A helical surface that mixes exposed hydrocarbon with acidic side chains poses a double problem: a binder must cover the greasy parts without stranding the charges away from water. Here the surface belongs to the exodeoxyribonuclease 7 small subunit from Verrucomicrobiota, and the binder is a nanobody. Every structure and binding outcome below is computed, and none is measured.

Target: MNVTFEEALSSLEKVVETLETGDIPLAELVKKYEEGLMFLKICENQLKDAELKIQQISQDNTQTTFNGLE

Starting nanobody: QVQLVETGGGLVQAGGSLRLSCAASGNIITIFFDGWFRQAPGKQRELVAAIFRRGGTKYADSVKGRFTISRDNTKGSVYLQMNSLKPEDTAVYYCAAFPLASSGPPGRYWGRGTQVTVSS

Backbone model:
Amino acid sequence: MNVTFEEALSSLEKVVETLETGDIPLAELVKKYEEGLMFLKICENQLKDAELKIQQISQDNTQTTFNGLE
Amino acid sequence: QVQLVETGGGLVQAGGSLRLSCAASGNIITIFFDGWFRQAPGKQRELVAAIFRRGGTKYADSVKGRFTISRDNTKGSVYLQMNSLKPEDTAVYYCAAFPLASSGPPGRYWGRGTQVTVSS
Repeated sequence: MNVTFEEALSSLEKVVETLETGDIPLAELVKKYEEGLMFLKICENQLKDAELKIQQISQDNTQTTFNGLE
Repeated sequence: QVQLVETGGGLVQAGGSLRLSCAASGNIITIFFDGWFRQAPGKQRELVAAIFRRGGTKYADSVKGRFTISRDNTKGSVYLQMNSLKPEDTAVYYCAAFPLASSGPPGRYWGRGTQVTVSS
């Protein structure tokens, strides 16, 4: 399933509200929780990808700064 | 890691009562709901009671009116009061905690289970 970060975060927020209030039939609770884990994992993966890109930019800036300052 | 330990199981006559306790140990994480599951021999594990972060409760139809789930937030303990027990309530009962957290293994935490046997 291809979803944007914003879509996954919005879906996760809806799942969190449902799980906090318990406004859900008991029979559907575990499935809803599993949906929440899925959206959380999507959000985590996209944040991890962004973190790696920032780390790569930071390494490039460190190398550029190091080389440019001498 | 959170570890869950169930106590309070045992052998009881039909019509009797038992109170199960679930104690959490280890690092405390955000819990959205706690639940009690049971599994009889040859059957699928079923969720019988849940208590939510805001204090709401839900029950399976088979135990509604007889079982009461509660939580002591001060102690971090979850309880299942089981009244008017029937032989069909015989099962291993598992406490579970359902966090929505990114660290550690994904999913829910389970205890080892405690046997409840209801004799006719």

Numbering runs sequentially along each chain, not by an antibody scheme. Each trial alters the baseline, the best design so far. Changed residues always belong to the binder, and CDR1 to CDR3 are its binding loops.

## Trial 1: Positions 33 and 53

Phe33 to Leu shrinks a CDR1 side chain lying against target Leu19, Leu29 and Tyr33. Arg53 to Pro removes a CDR2 salt bridge to target Glu20. Relative to the baseline, the predicted interaction is weaker. The variant has no reliable placement; lost packing or lost charge could be responsible.

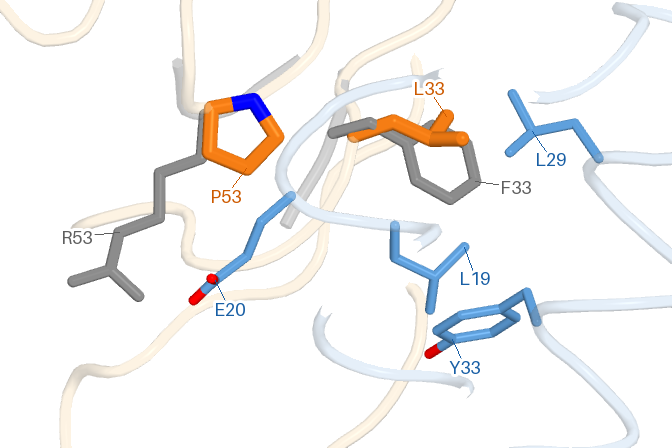
Phe33 to Leu and Arg53 to Pro, overlaid on the earlier pose near target Leu19, Glu20, Leu29 and Tyr33, with old side chains gray, new ones orange and target residues blue. Throughout, dashed lines are the polar contacts of just the one model drawn; some don't hold up in repeat predictions, and the text doesn't count them.

## Trial 2: Positions 32 and 59

Phe32 to Tyr adds a hydroxyl to a CDR1 ring contacting target Val16, Leu19 and Glu20. Tyr59 to Phe removes one from a CDR2 ring grazing target Leu26. With these changes, the binder is expected to bind less avidly. Its position is uncertain, leaving the cause open.

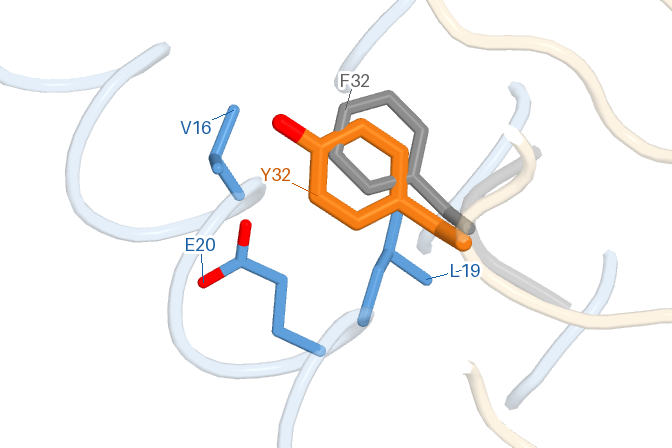
Phe32 to Tyr, overlaid on the earlier pose near target Val16, Leu19 and Glu20.

## Trial 3: Positions 98 and 99

In CDR3, Phe98 to Met and Pro99 to Trp replace two partners of target Tyr33, which meets the first's ring and hydrogen-bonds to the second's backbone. Were the binder to adopt both, the predicted result would be a loss of binding. No dependable complex emerges, perhaps because replacing rigid proline reshapes the loop.

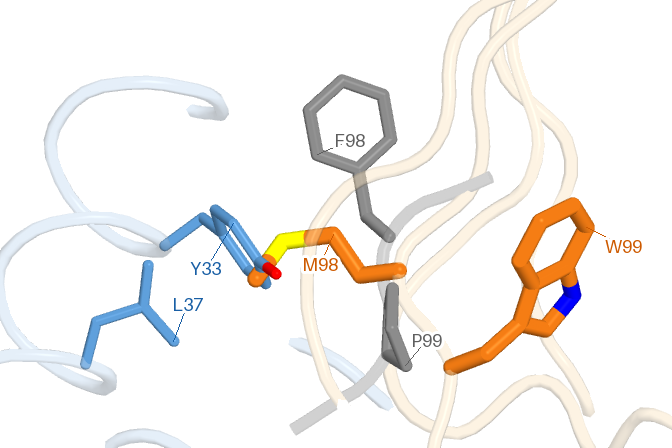
Phe98 to Met and Pro99 to Trp, overlaid on the earlier pose near target Tyr33 and Leu37.

## Trial 4: Positions 32 and 33

Phe32 to Tyr and Phe33 to Leu now come together, altering two rings that share target Leu19. What they do, in the model, is reduce binding. The docking is again uncertain, and neither change has been tested alone.

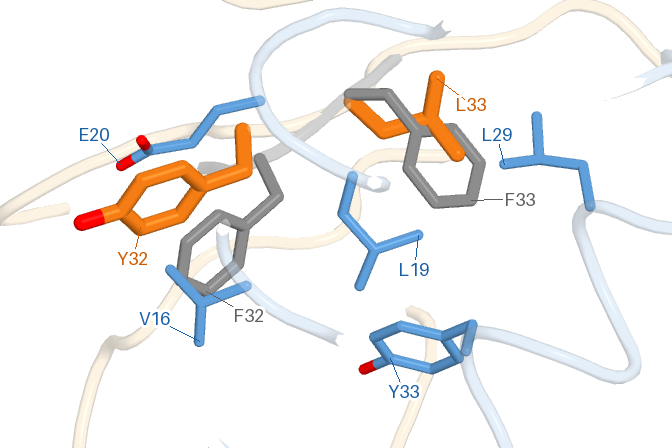
Phe32 to Tyr and Phe33 to Leu, overlaid on the earlier pose near target Val16, Leu19, Glu20, Leu29 and Tyr33.

## Trial 5: Positions 32 and 101

Phe32 to Arg replaces the ring beside target Val16, Leu19 and Glu20. Ala101 to Arg lengthens a CDR3 residue brushing target Leu40. The computed call is that binding is up, and both changes enter the baseline.

Arg32 still contacts Leu19 and forms a salt bridge with Glu20, while binder Phe52 gains contact with Leu19. Arg101 only skims target Leu40 and Glu44. Arginine's hydrocarbon stem and charged tip plausibly suit the mixed surface facing position 32, though the trial cannot divide the credit.

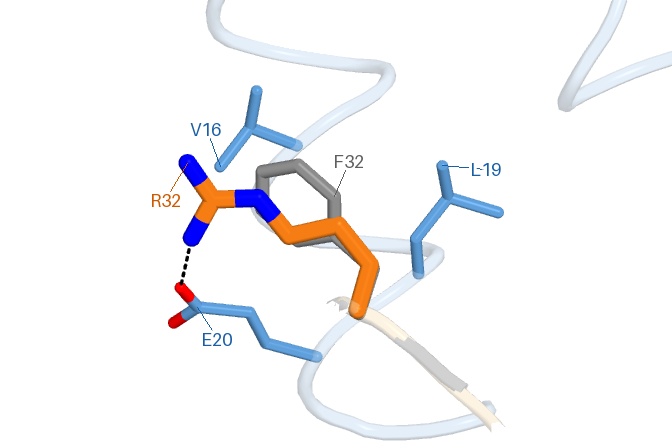
Phe32 to Arg near target Val16, Leu19 and Glu20.

## Trial 6: Positions 52 and 100

Phe52 to Met removes a CDR2 ring resting on target Leu19, Thr21, Gly22 and Leu29. Leu100 to Tyr enlarges a CDR3 side chain against target Gly36, Leu37 and Leu40. Predicted binding deteriorates sharply, and no trustworthy pose remains. Glycine leaves a hollow on a helix that may fit leucine better than a large ring.

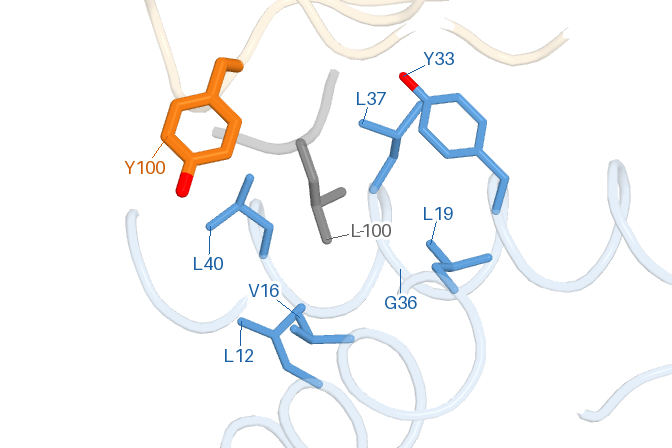
Leu100 to Tyr, overlaid on the earlier pose near target Leu12, Val16, Leu19, Tyr33, Gly36, Leu37 and Leu40.

## Trial 7: Positions 98 and 107

Phe98 to Gly deletes the ring against target Tyr33. Gly107 to Ala adds a methyl where CDR3 passes lightly over target Tyr33 and Leu37. Relative to the baseline, the modelled interaction is far weaker. The placement is unresolved, but stripping away a ring probably leaves a gap.

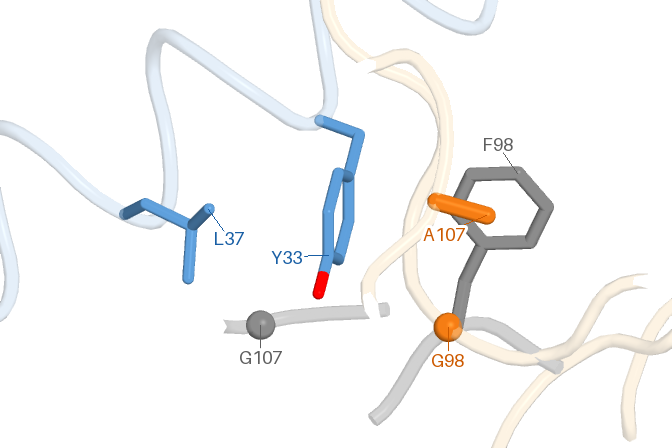
Phe98 to Gly and Gly107 to Ala, overlaid on the earlier pose near target Tyr33 and Leu37.

## Trial 8: Positions 99 and 100

Pro99 to Leu changes the residue whose backbone bonds to target Tyr33, and Leu100 to Phe puts a ring against target Gly36, Leu37 and Leu40. With both, the binder is expected to bind much less avidly. Its contacts cannot be trusted; a looser loop or crowding at position 100 could explain the loss.

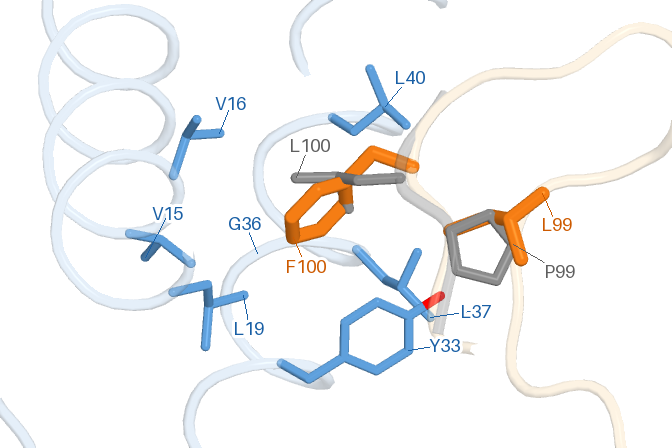
Pro99 to Leu and Leu100 to Phe near target Val15, Val16, Leu19, Tyr33, Gly36, Leu37 and Leu40.

## Trial 9: Positions 34 and 101

Asp34 to Thr neutralizes a CDR1 residue with no consistent target contact. Arg101 to Gly removes the side chain skimming target Leu40 and Glu44. Were the binder to adopt both, the predicted result would be an improvement, so both are kept.

Thr34 makes no lasting contact either, and Gly101 only brushes Leu40. Binder Arg32 now packs against target Val16 and Glu20, and Leu100 reaches Val16, although Phe52 loses target Leu19. The benefit seems indirect, perhaps from resettled loops or one less negative charge near an acidic target.

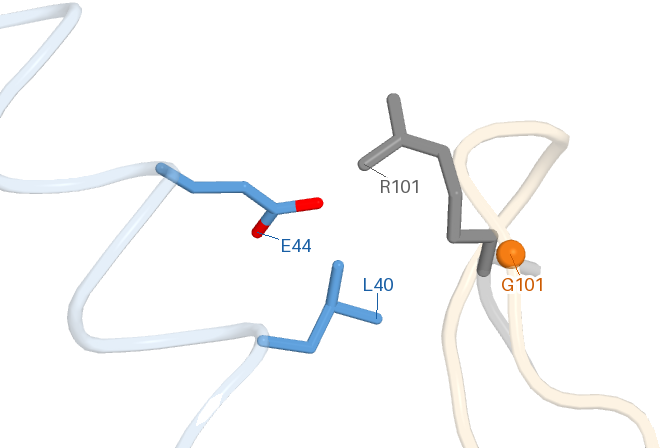
Arg101 to Gly near target Leu40 and Glu44.

## Trial 10: Positions 32 and 107

Arg32 to Trp replaces the side chain that covers target Val16 and Leu19 and pairs with Glu20. Gly107 to Phe adds bulk near target Tyr33 and Leu37. What these changes do is greatly reduce predicted binding.

Trp32 contacts Val16, Leu19 and Tyr33 but forms no salt bridge, and Phe107 merely grazes Tyr33. Binder Arg53 loses its packing on Glu20, Arg54 its backbone hydrogen bond there, and Phe52 trades target Thr21 for Leu19. New hydrophobic contact apparently cannot repay a disrupted network around Glu20.

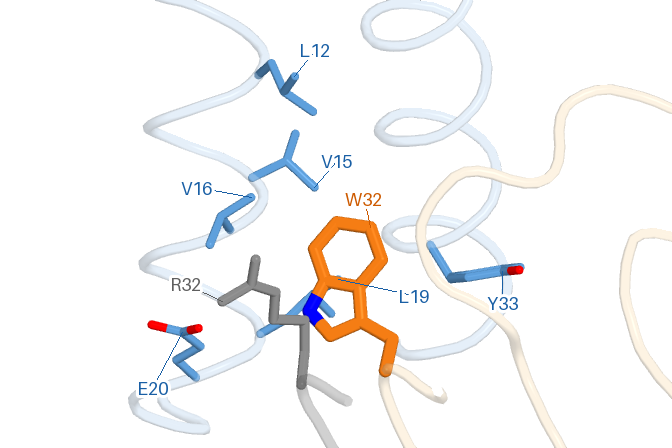
Arg32 to Trp near target Leu12, Val15, Val16, Leu19, Glu20 and Tyr33.

## Trial 11: Positions 32 and 98

Arg32 to Leu removes a charge paired with target Glu20, and Phe98 to Leu removes the ring against target Tyr33. The computed call is that binding is far down. No convincing pose is found. Leucine is hydrophobic but offers neither charge nor a flat face, and either lack may matter.

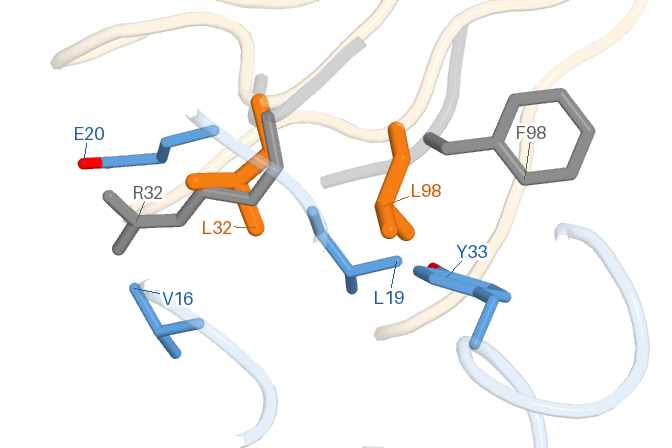
Arg32 to Leu and Phe98 to Leu, overlaid on the earlier pose near target Val16, Leu19, Glu20 and Tyr33.

## Trial 12: Positions 52 and 54

Phe52 to Val shrinks the side chain against target Glu20, Thr21, Gly22 and Leu29. Arg54 to His replaces a CDR2 residue that contacts Thr21 and holds Glu20 by both salt bridge and backbone hydrogen bond. Predicted binding deteriorates versus the baseline.

Val52 gains target Leu19 but misses Leu29. His54 keeps the backbone bond but loses Thr21 and the salt bridge. Shorter reach and lost charge probably outweigh new contacts from binder Lys58 to target Gly22 and from Phe98 to target Val30.

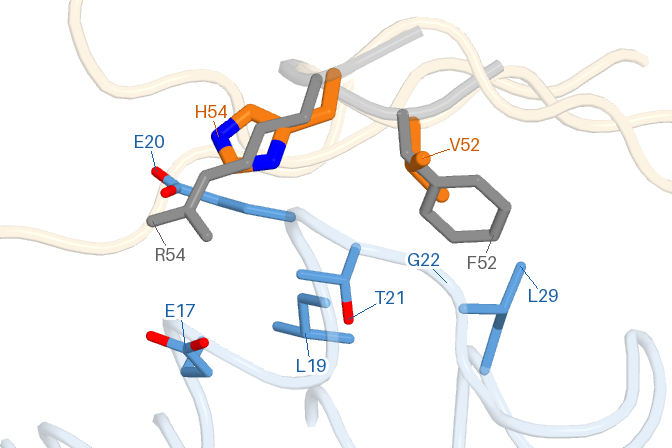
Phe52 to Val and Arg54 to His near target Glu17, Leu19, Glu20, Thr21, Gly22 and Leu29.

## Trial 13: Positions 32 and 33

Arg32 to Asn shortens and neutralizes a partner of target Glu20. Phe33 to Val shrinks the ring against target Leu19, Leu29 and Tyr33. Relative to the baseline, the predicted interaction is much weaker. The geometry is uncertain, but these short side chains probably leave the patch poorly covered.

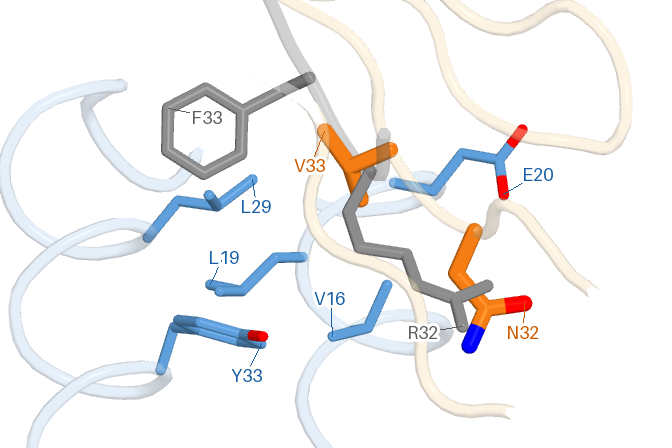
Arg32 to Asn and Phe33 to Val near target Val16, Leu19, Glu20, Leu29 and Tyr33.

## Trial 14: Positions 107 and 108

Gly107 to Tyr adds a ring near target Tyr33 and Leu37, and Arg108 to Trp removes a CDR3 salt bridge to target Glu34. With both, the binder is expected to bind far less avidly, and it finds no secure placement. Every replacement of Gly107 has accompanied a large loss, suggesting a need for little bulk or a flexible backbone.

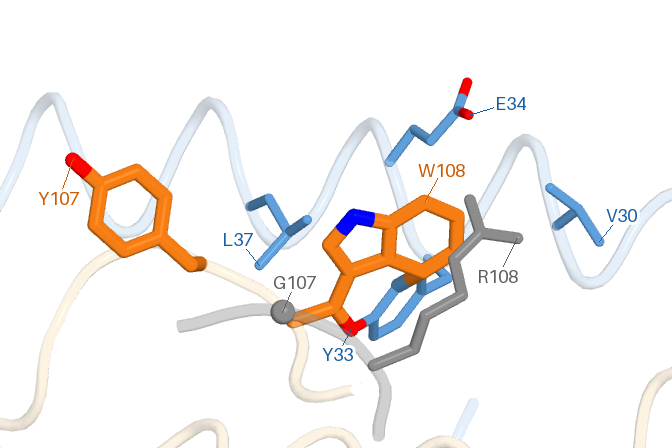
Gly107 to Tyr and Arg108 to Trp near target Val30, Tyr33, Glu34 and Leu37.

## Trial 15: Positions 59 and 98

Tyr59 to Asp puts an acid where the binder grazes target Leu26. Phe98 to Ser leaves a small polar group facing target Tyr33. Were the binder to adopt both, the predicted result would be a large loss. The pose is unreliable, but neither newcomer seems suited to covering hydrophobic surface.

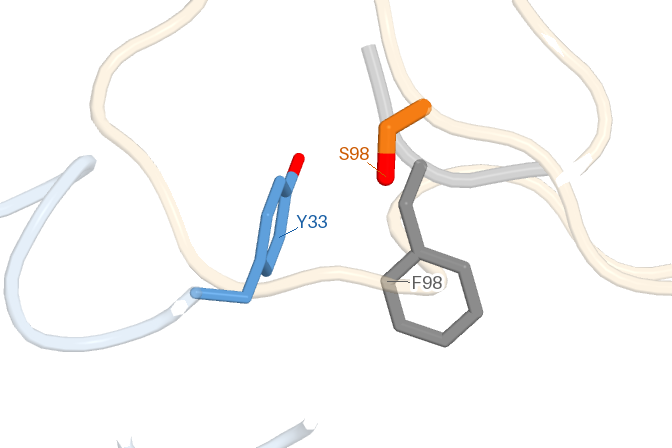
Phe98 to Ser, overlaid on the earlier pose near target Tyr33.

## Trial 16: Positions 53 and 98

Arg53 to Ala truncates a residue that meets target Glu20 through packing, a salt bridge and a backbone hydrogen bond. Phe98 to Leu again removes the ring against target Tyr33. What the pair does is sharply reduce modelled binding. No credible complex forms, possibly because two separate anchors weaken at once.

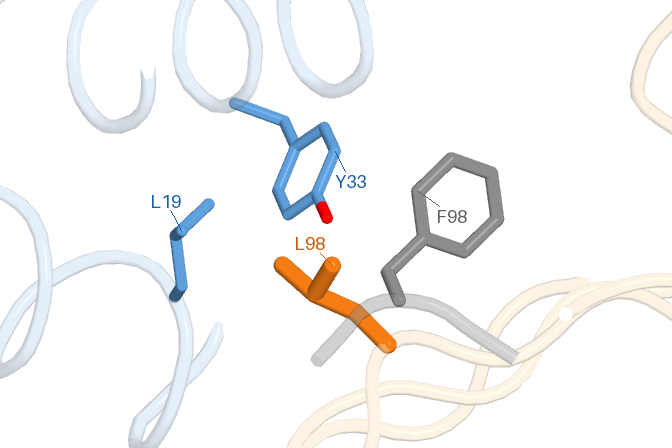
Phe98 to Leu, overlaid on the earlier pose near target Leu19 and Tyr33.

## Trial 17: Positions 101 and 108

Gly101 to Arg restores a long side chain near target Leu40, and Arg108 to Gly deletes the salt bridge to target Glu34. The computed call is that binding is up, and both changes join the baseline.

Arg101 only brushes Leu40, and Gly108 only brushes target Tyr33. Binder Pro99 loses its hydrogen bond to Tyr33, and Leu100 loses target Val16 and Leu40. These contacts do not explain the gain, but the Glu34 bridge appears dispensable.

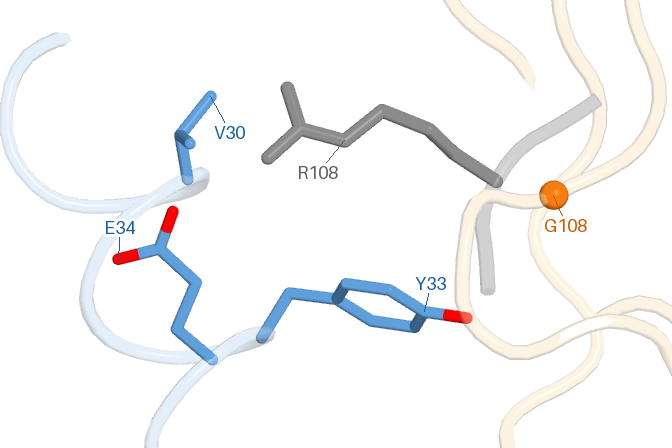
Arg108 to Gly near target Val30, Tyr33 and Glu34.

## Trial 18: Positions 98 and 101

Phe98 to Tyr adds a hydroxyl to the ring against target Tyr33. Arg101 to Leu removes a charge from the residue brushing target Leu40. Predicted binding deteriorates sharply versus the baseline.

Tyr98 still meets Tyr33, Leu101 grazes target Leu37 and Leu40, and Pro99 regains its hydrogen bond. However, binder Arg32 loses its packing on target Val16 and Glu20, and Phe52 loses target Thr21. The changes may shift the whole binder, loosening distant contacts.

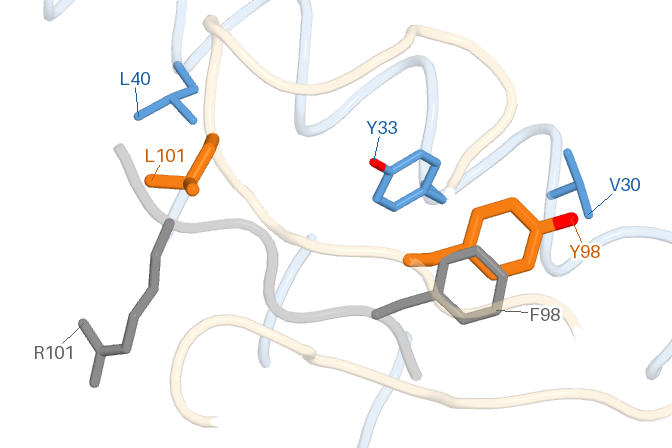
Phe98 to Tyr and Arg101 to Leu near target Val30, Tyr33 and Leu40.

## The resulting design

The best design comes from trial 17 and carries Phe32 to Arg, Asp34 to Thr, Ala101 to Arg and Arg108 to Gly. Its interface is confidently modelled, and its predicted binding is far better than at the start.

Final nanobody: QVQLVETGGGLVQAGGSLRLSCAASGNIITIRFTGWFRQAPGKQRELVAAIFRRGGTKYADSVKGRFTISRDNTKGSVYLQMNSLKPEDTAVYYCAAFPLRSSGPPGGYWGRGTQVTVSS

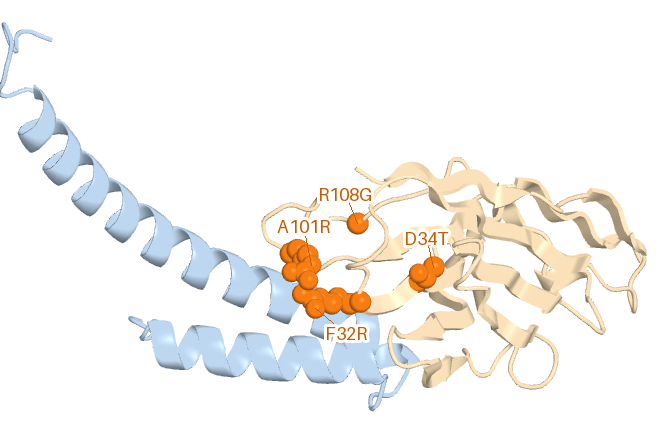
The final complex, with the target pale blue, the binder pale orange and side chains that differ from the start as orange spheres.

## What this target wants

The predictions favor positive charge around target Glu20. Binder Arg32 and Arg53 form salt bridges with it, while Arg53 and Arg54 bond to its backbone and Arg54 also pairs with target Glu17.

Alongside, they favor hydrophobic cover. Binder Phe33 and Phe52 lie on target Leu19 and Leu29, Phe98 on target Tyr33, and Leu100 against target Leu12, Tyr33, Gly36 and Leu37. Framework Leu47 covers target Leu26 and Leu29, Lys58 bonds to the target backbone at Gly22 and Ile24, and the backbone of Pro106 bonds to target Tyr33.

Because every trial pairs two changes, single-position rules remain inferences. The predictions discourage neutralizing arginines 32, 53 and 54, replacing those three phenylalanines or Pro99, putting a ring at 100, and enlarging Gly107. They tolerate threonine at 34, arginine or glycine at 101, and glycine at 108, where little direct contact seems necessary.